The target is a bacterial restriction endonuclease, a type of enzyme that cuts DNA.

Target sequence: MQLLNLKPNHKSVTAYYQSLGKFDQINIFNESAVKVAFQNLLETCGRQFDWSLVLEWTIKRPKLKPLRVDGAVVDAFKLTHGFWEAKDEHDDLGKEVRAKLELGYPKDNILFQSPKRAILYQNGRLVLDEDITKPENLVGTLKHFFEYLPRSICS

The starting design is an 83-residue minibinder: MSEEEKEMKEKMRKIFKFFLKEEGLYIAEEDFEKILNEIVKIVYDFKKEEYPGFTIDEFLGKHLPSLKNLFIRAVLRVLKEKQ

Structure prediction before any mutation:
């Protein structure tokens, strides 16, 4: 079984929080740096599965306007294994998630993330809504996101 | 199904049976065949579009790690649903 090798004290996790200024070593980042920090964490985790994070991914829909997400985790065959949609700290993440889902965003392995909160949908259901300022919650969320086994290969 | 797609399917069947043995995993032949058909359709279309100049052998060899990951994850999903 392929599992994400990640613990709360893993270098990539501590580097993420250091980028957010939560550690004594690196204290100041703008809002763009916060998004890049999460992007880097996703890319590092994705490499364990030979998946790449492709930014600004377009989800095509038959007879409907395309949707765009901040990123998709994609394998060598261009199959998507998960989607990432980031929101900044000023957004009400719960409200933004409801709006996106009403617009038709996928409900199968999509991670909505802000600096302090993550909301994960899998198989049409809300599976996590966590305070990711806590490393244990961040790791648990990433494990659910990357280790997810969809019922259908086609996505 | 074209003759090329049939050839790819039979080569992938052998490769996937080897992956099962390598991982010590067992699934019903019915489930194996369903997974194989699904992956062959995706991978053949991808090969035609992105790697038209590769032989089947060159293409499969280049993508063995990705093929294993895709196949084994599909197998694990089936096994999880039947526990």
């Amino acid at each position: 079984m392929q599992l994400l090798n990640l613990k709360p004290n893993h270098k990539s996790v501590t580097a993420y929080y250091q980028s957010l200024g939560k550690f004594d070593q690196i204290n100041i980042f703008n809002e763009s740096a916060v998004k890049v920090a999460f992007q880097n964490l996703l890319e590092t985790c994705g490499r364990q599965f030979d998946w790449s994070l492709v930014l600004e991914w377009t989800i095509k829909r038959p007879k409907l306007k395309p949707l765009r997400v901040d990123g998709a985790v994609v394998d060598a065959f261009k199959l998507t294994h998960g989607f990432w949609e980031a929101k900044d700290e000023h957004d009400d993440l719960g409200k933004e998630v409801r709006a996106k889902l009403e617009l038709g965003y996928p409900k199968d392995n999509i991670l909505f993330q802000s600096p302090k909160r993550a909301i994960l949908y899998q198989n049409g259901r809300l599976v996590l809504d966590e305070d990711i300022t806590k490393p244990e919650n961040l790791v648990g969320t990433l494990k659910h996101f990357f280790e997810y086994l969809p019922r259908s290969i086609c996505s | 199904m074209s003759e090329e797609e049939k050839e790819m399917k039979e080569k992938m069947r052998k490769i996937f049976k080897f992956f099962l043995k390598e991982e010590g995993l067992y699934i019903a032949e019915e489930d194996f065949e369903k997974i194989l058909n699904e992956i062959v359709k995706i991978v053949y279309d991808f090969k035609k579009e992105e790697y038209p100049g590769f032989t089947i052998d060159e293409f499969l060899g280049k993508h063995l790690p990705s093929l294993k990951n895709l196949f084994i994850r599909a197998v694990l999903r089936v096994l999880k649903e039947k526990q």

The site consists mostly of target loops, notably Asp75 to Leu79 and the tail from Tyr148 to Ser155, which the binder meets with its second and third helices. All structures and effects on binding here come from computation, not experiment.

Binder Phe54 lies in a loop with no steady target contact, and Pro65, in helix 3, grazes target Asp50. Do F54L and P65F together leave binding unchanged?

No, predicted binding goes up, and this mutant becomes the working design. Leu54 makes no steady contact, while Phe65 rests against target Phe49 and Asp50. The added aromatic surface plausibly helps, though neither edit is tested alone.

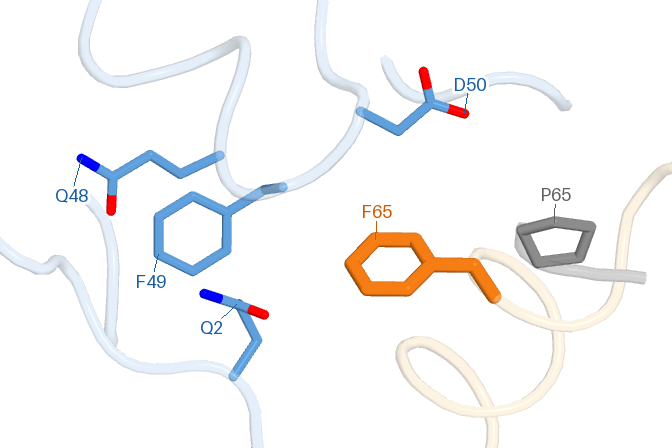
P65F beside target Gln2, Gln48, Phe49 and Asp50, with the old side chain gray, the new one orange and target residues blue. Each close-up shows one of several predicted models, with close polar atoms joined by dashes; the text counts only contacts that most of the models share.

Binder Phe18, in helix 1, has no lasting contact with the target. What does F18K do to binding?

It strengthens predicted binding and is carried forward. Lys18 also stays clear of the target, so contacts do not explain the gain.

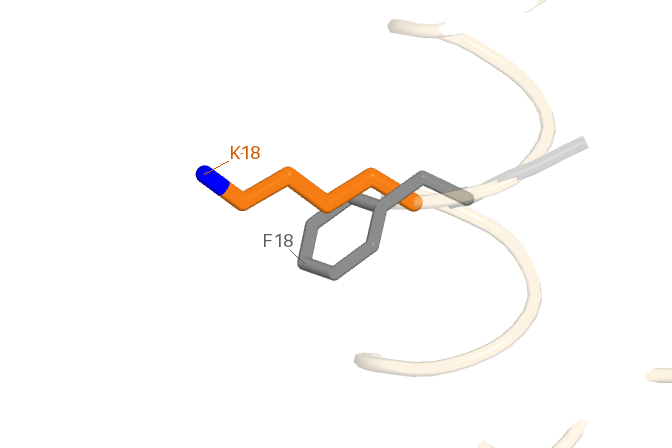
F18K, with no target residue close enough to draw.

Binder Tyr26, in a loop, and Asp45, in helix 2, both lack steady target contacts. Are Y26E and D45N together a help, a hindrance or neither?

A help, by prediction, and both join the working design. Neither new residue engages the target, but binder Glu38 gains hydrogen bonds to target Ser155, and binder Arg73 to the backbone of target Gln2, while some other contacts lapse. The benefit may be indirect and cannot be assigned to either edit.

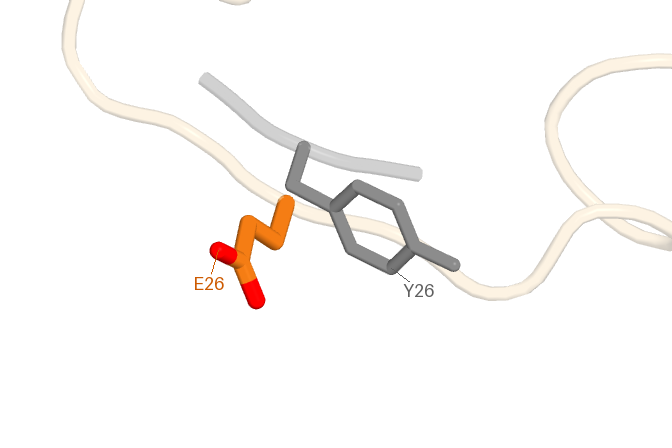
Y26E, with no target residue within drawing range.

Binder Lys34 sits in helix 2 without holding the target. Would the K34E mutant bind more weakly than the working design, or more strongly?

Much more weakly, the model predicts, so Lys34 stays. Glu34 makes no steady contact either. Binder Glu38 loses its bonds to target Ser155, perhaps disturbed by a like charge one turn away, though edits far from it also break those bonds.

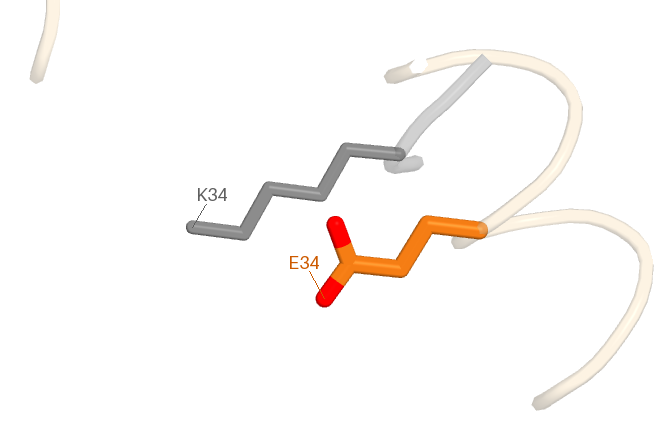
K34E, with no target residue near enough to show.

Binder Lys47, in helix 2, has no steady target partner, while His63, in helix 3, leans on target Phe77. Would K47F with H63Y make the binder bind any differently?

Yes, far more weakly in the prediction, and the pair is dropped. Tyr63 reaches target Ala76 as well as Phe77, and Phe47 finds no partner. The larger ring may shift the fit, but either edit could be responsible.

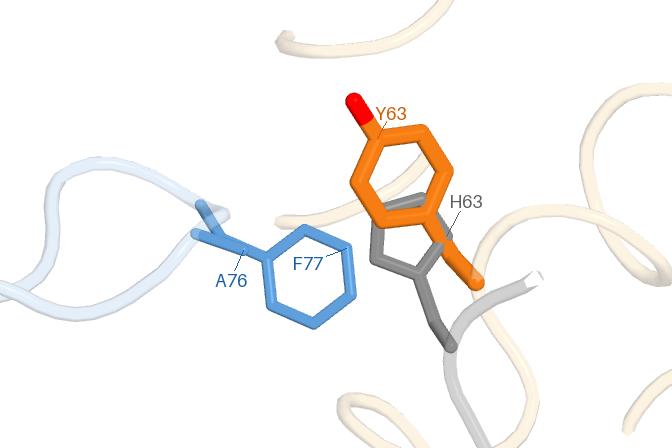
H63Y beside target Ala76 and Phe77.

Binder Val43, in helix 2, touches target Phe77. Does V43A bring about stronger binding?

No, predicted binding weakens sharply, so valine stays. Ala43 no longer reaches the ring, probably leaving a gap in the hydrophobic pocket around it.

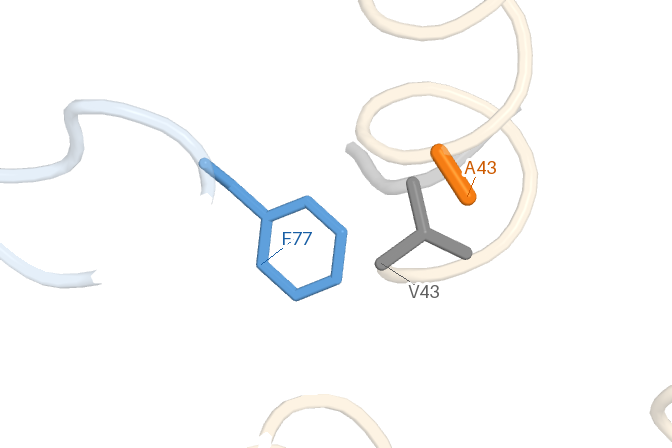
V43A beside target Phe77.

Binder Leu70, in helix 3, nestles against target Phe77 and Leu79. Does L70K leave binding unchanged?

No, computed binding falls steeply, and the edit is discarded. Lys70 forms a salt bridge with target Asp75 and still meets Phe77, but loses Leu79. The bridge probably cannot repay the cost of putting a charge in a greasy patch.

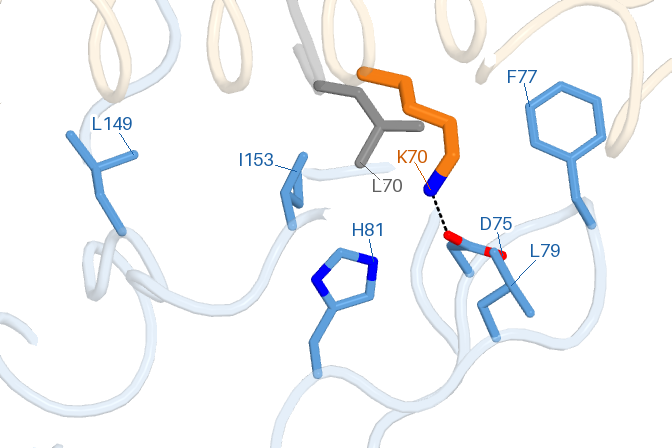
L70K among target Asp75, Phe77, Leu79, His81, Leu149 and Ile153.

Binder Glu50, in helix 2, forms a salt bridge with target Lys78. Binder Arg73, in helix 3, hydrogen-bonds to the target backbone at Gln2, Phe146, Glu147 and Tyr148, and lies against Trp51 and Leu149. What do E50F and R73E do to binding?

They greatly weaken predicted binding and are not kept. The model cannot place this mutant reliably, so its contacts are unknown. Phenylalanine cannot form the salt bridge and glutamate cannot donate arginine's hydrogen bonds, so both may contribute.

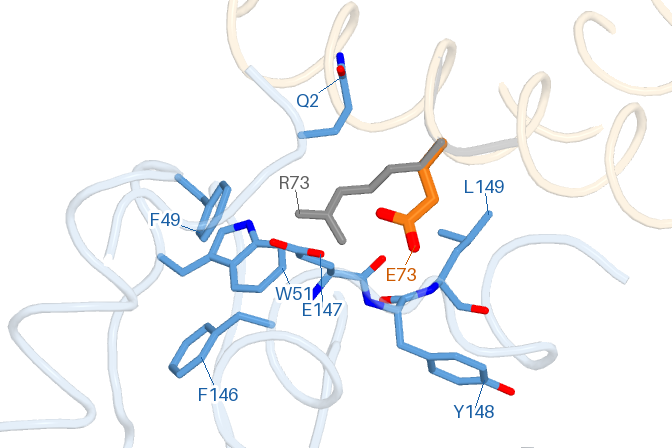
R73E laid onto the working design's pose, near target Gln2, Trp51 and Phe146 to Leu149.

Binder Phe46, in helix 2, covers target Phe77 and Lys78. Is F46Y a help, a hindrance or neither?

A predicted hindrance, so it is set aside. Tyr46 keeps both contacts and adds a hydrogen bond to the backbone of target Ala76, but binder Ile42 parts from target Ile153. Accommodating the hydroxyl may cost the fit elsewhere.

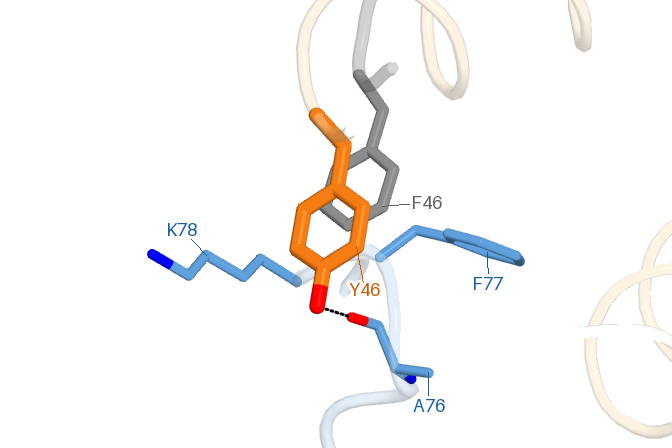
F46Y beside target Ala76, Phe77 and Lys78.

Binder Ile42, in helix 2, touches target Leu79 and Ile153, and binder Arg73 holds its backbone network. Would a mutant with I42Y and R73W bind more weakly or more strongly?

Far more weakly, by prediction, and neither edit is retained. Tyr42 bonds to the backbone of target Phe77 but leaves Ile153. Trp73 lies against target His81, Leu149 and Pro150, keeping a backbone bond only to Tyr148. Bulk seems a poor substitute for arginine's several donors, though the two effects are entangled.

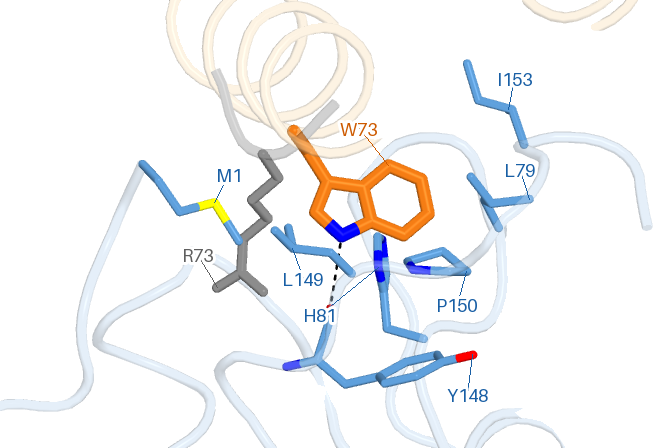
R73W among target Met1, Leu79, His81, Tyr148, Leu149, Pro150 and Ile153.

Binder Glu81, in helix 3, makes a salt bridge with target Arg151. Would E81W change how well the binder binds?

Yes, modelled binding is much weaker, so glutamate stays. Trp81 touches target Arg151 but cannot balance its charge, which may matter especially because binder Arg77 is also close by.

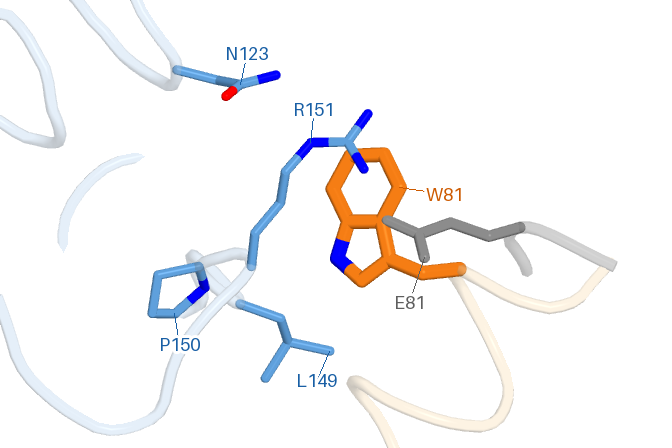
E81W near target Asn123, Leu149, Pro150 and Arg151.

Binder Glu38, in helix 2, touches target Cys154 and bonds to Ser155, while binder Glu50 pairs with target Lys78. Do E38L and E50R bring about stronger binding?

No, predicted binding weakens, and the working design stands. Leu38 keeps the Cys154 contact but cannot hydrogen-bond through its side chain. Arg50 has no steady contact, perhaps repelled by the lysine. Either loss could count.

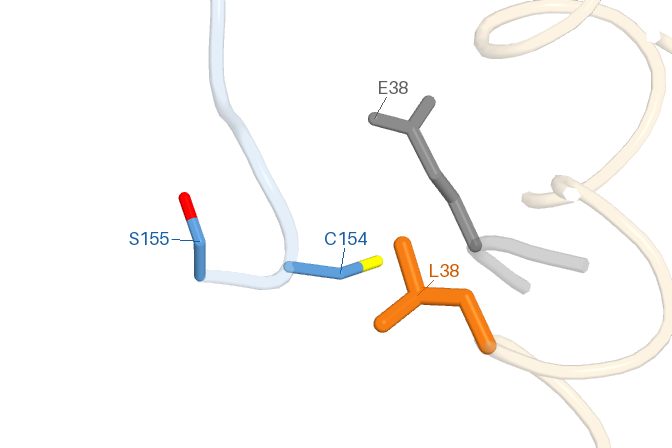
E38L beside target Cys154 and Ser155.

With binder Glu38 still holding target Ser155 and binder Glu50 holding target Lys78, do E38N and E50W leave binding unchanged?

No, computed binding drops a long way, and both are discarded. Asn38 bonds to the target backbone at Ile153 and Ser155, and Trp50 rests on Lys78 without a salt bridge. Removing the two negative charges is a plausible cause, with each share unknown.

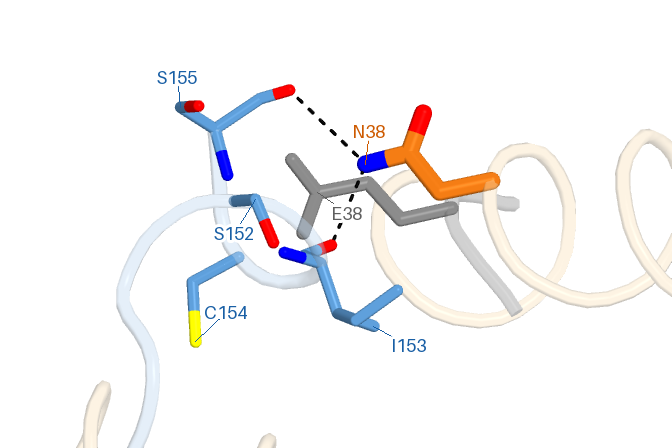
E38N alongside target Ser152 to Ser155.

Binder Phe46 lies over target Phe77 and Lys78. What does F46Q do to binding?

It weakens predicted binding and is not adopted. Gln46 bonds to the backbone of target Ala76 and touches Phe77, but loses Lys78. As with tyrosine, that bond brings no net gain, suggesting that a nonpolar ring suits this spot.

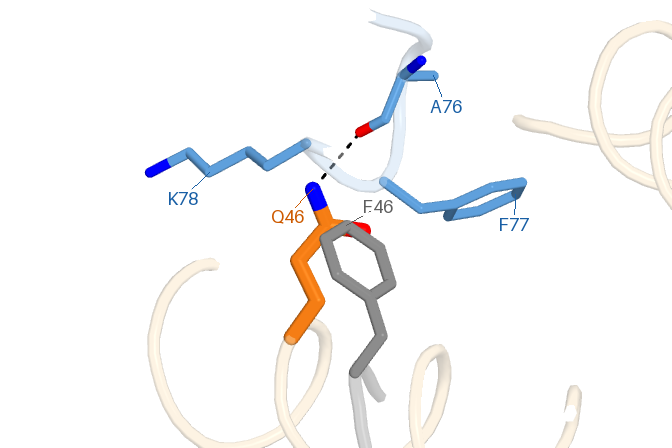
F46Q beside target Ala76, Phe77 and Lys78.

Binder Ile42 meets target Leu79 and Ile153, and binder Arg73 grips the target backbone. Are I42L and R73N a help, a hindrance or neither?

A large predicted hindrance, so both are dropped. Leu42 has no steady contact, and Asn73 touches only target Leu149. Isoleucine's branching and arginine's reach may both matter.

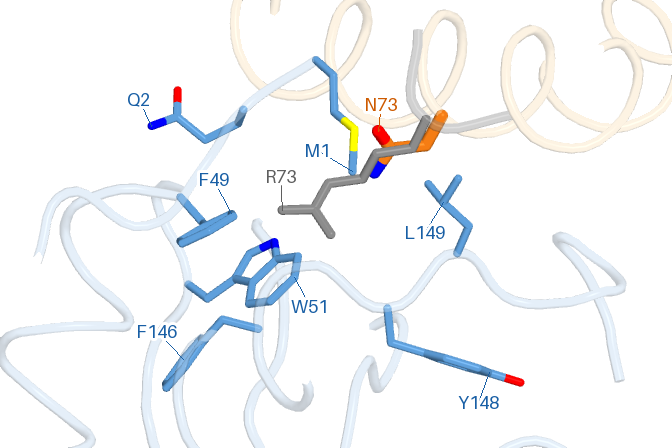
R73N near target Met1, Gln2, Phe49, Trp51, Phe146, Tyr148 and Leu149.

Binder Phe59, in helix 3, just brushes target Phe77. Would the F59I mutant bind more weakly or more strongly?

More weakly, the model suggests, so phenylalanine stays. Ile59 has no steady contact, and binder Phe46 slips off target Lys78. The ring at 59 may support its neighbors at the interface.

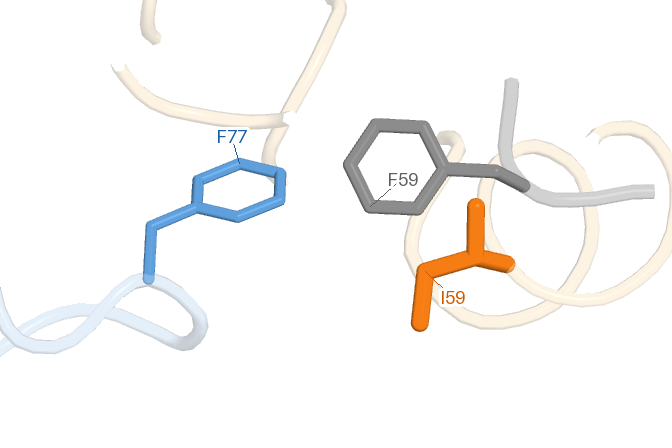
F59I near target Phe77.

Would F46L, replacing the binder ring that covers target Phe77 and Lys78, make any difference to binding?

Yes, predicted binding is weaker, and the edit is left out. Leu46 retains both contacts, so hydrophobicity alone appears insufficient. Together with the tyrosine and glutamine mutants, this points to a preference for a flat, wholly nonpolar ring.

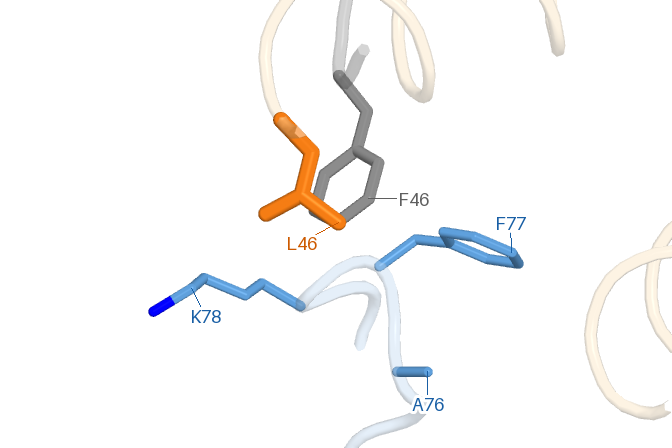
F46L beside target Ala76, Phe77 and Lys78.

Binder Glu50 pairs with target Lys78, and binder His63 rests on target Phe77. Do E50Q and H63M bring about stronger binding?

No, computed binding weakens greatly, and neither is kept. Gln50 only skims Lys78, while Met63 touches target Ala76 and Phe77. The lost salt bridge is a likely contributor, although Glu50 is never changed alone.

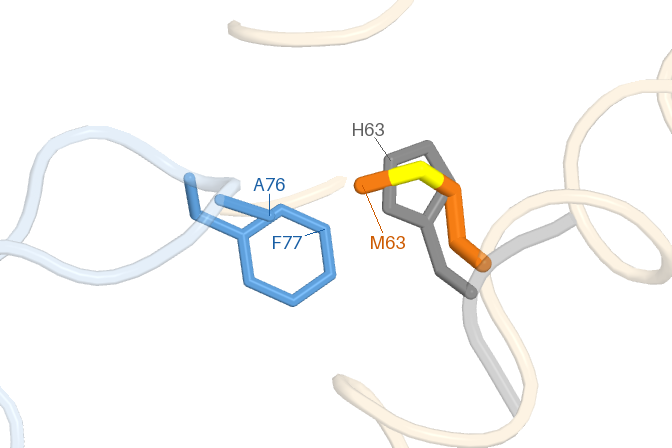
H63M beside target Ala76 and Phe77.

The best design overall is the third mutant, carrying F18K, Y26E, D45N, F54L and P65F. It is predicted to bind far better than the start, with a confidently modelled interface.

Final sequence: MSEEEKEMKEKMRKIFKKFLKEEGLEIAEEDFEKILNEIVKIVYNFKKEEYPGLTIDEFLGKHLFSLKNLFIRAVLRVLKEKQ

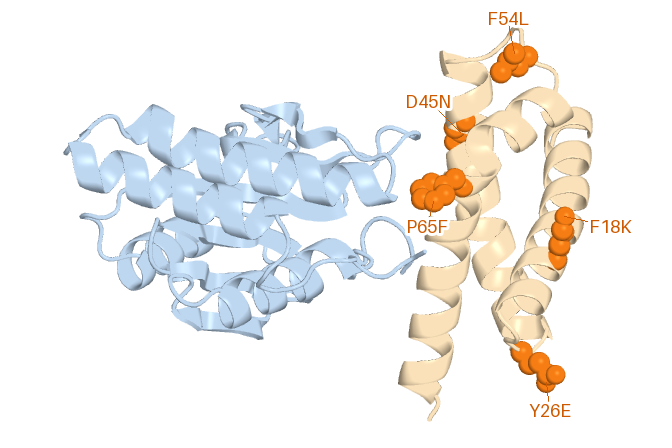
The final complex, with the target pale blue, the binder pale orange and side chains that differ from the start as orange spheres.

The predictions favor a close hydrophobic fit around target Phe77, Leu79 and Ile153, supplied by binder Ile42, Val43, Phe46, Leu67 and Leu70, with His63 and Phe59 alongside. Binder Phe65 extends the contact to target Phe49. Around this core, they favor arginine at binder position 73 to bond with the target backbone, and glutamates at 38, 50 and 81 facing target Ser155, Lys78 and Arg151. Of these polar positions, only 81 is tested alone.

The predictions disfavor shrinking the core side chains, putting polar groups among them, or trading charged partners for bulk. An added hydrogen bond or salt bridge does not guarantee a gain, and binder positions without steady contacts also count, with lysine favored at both 18 and 34.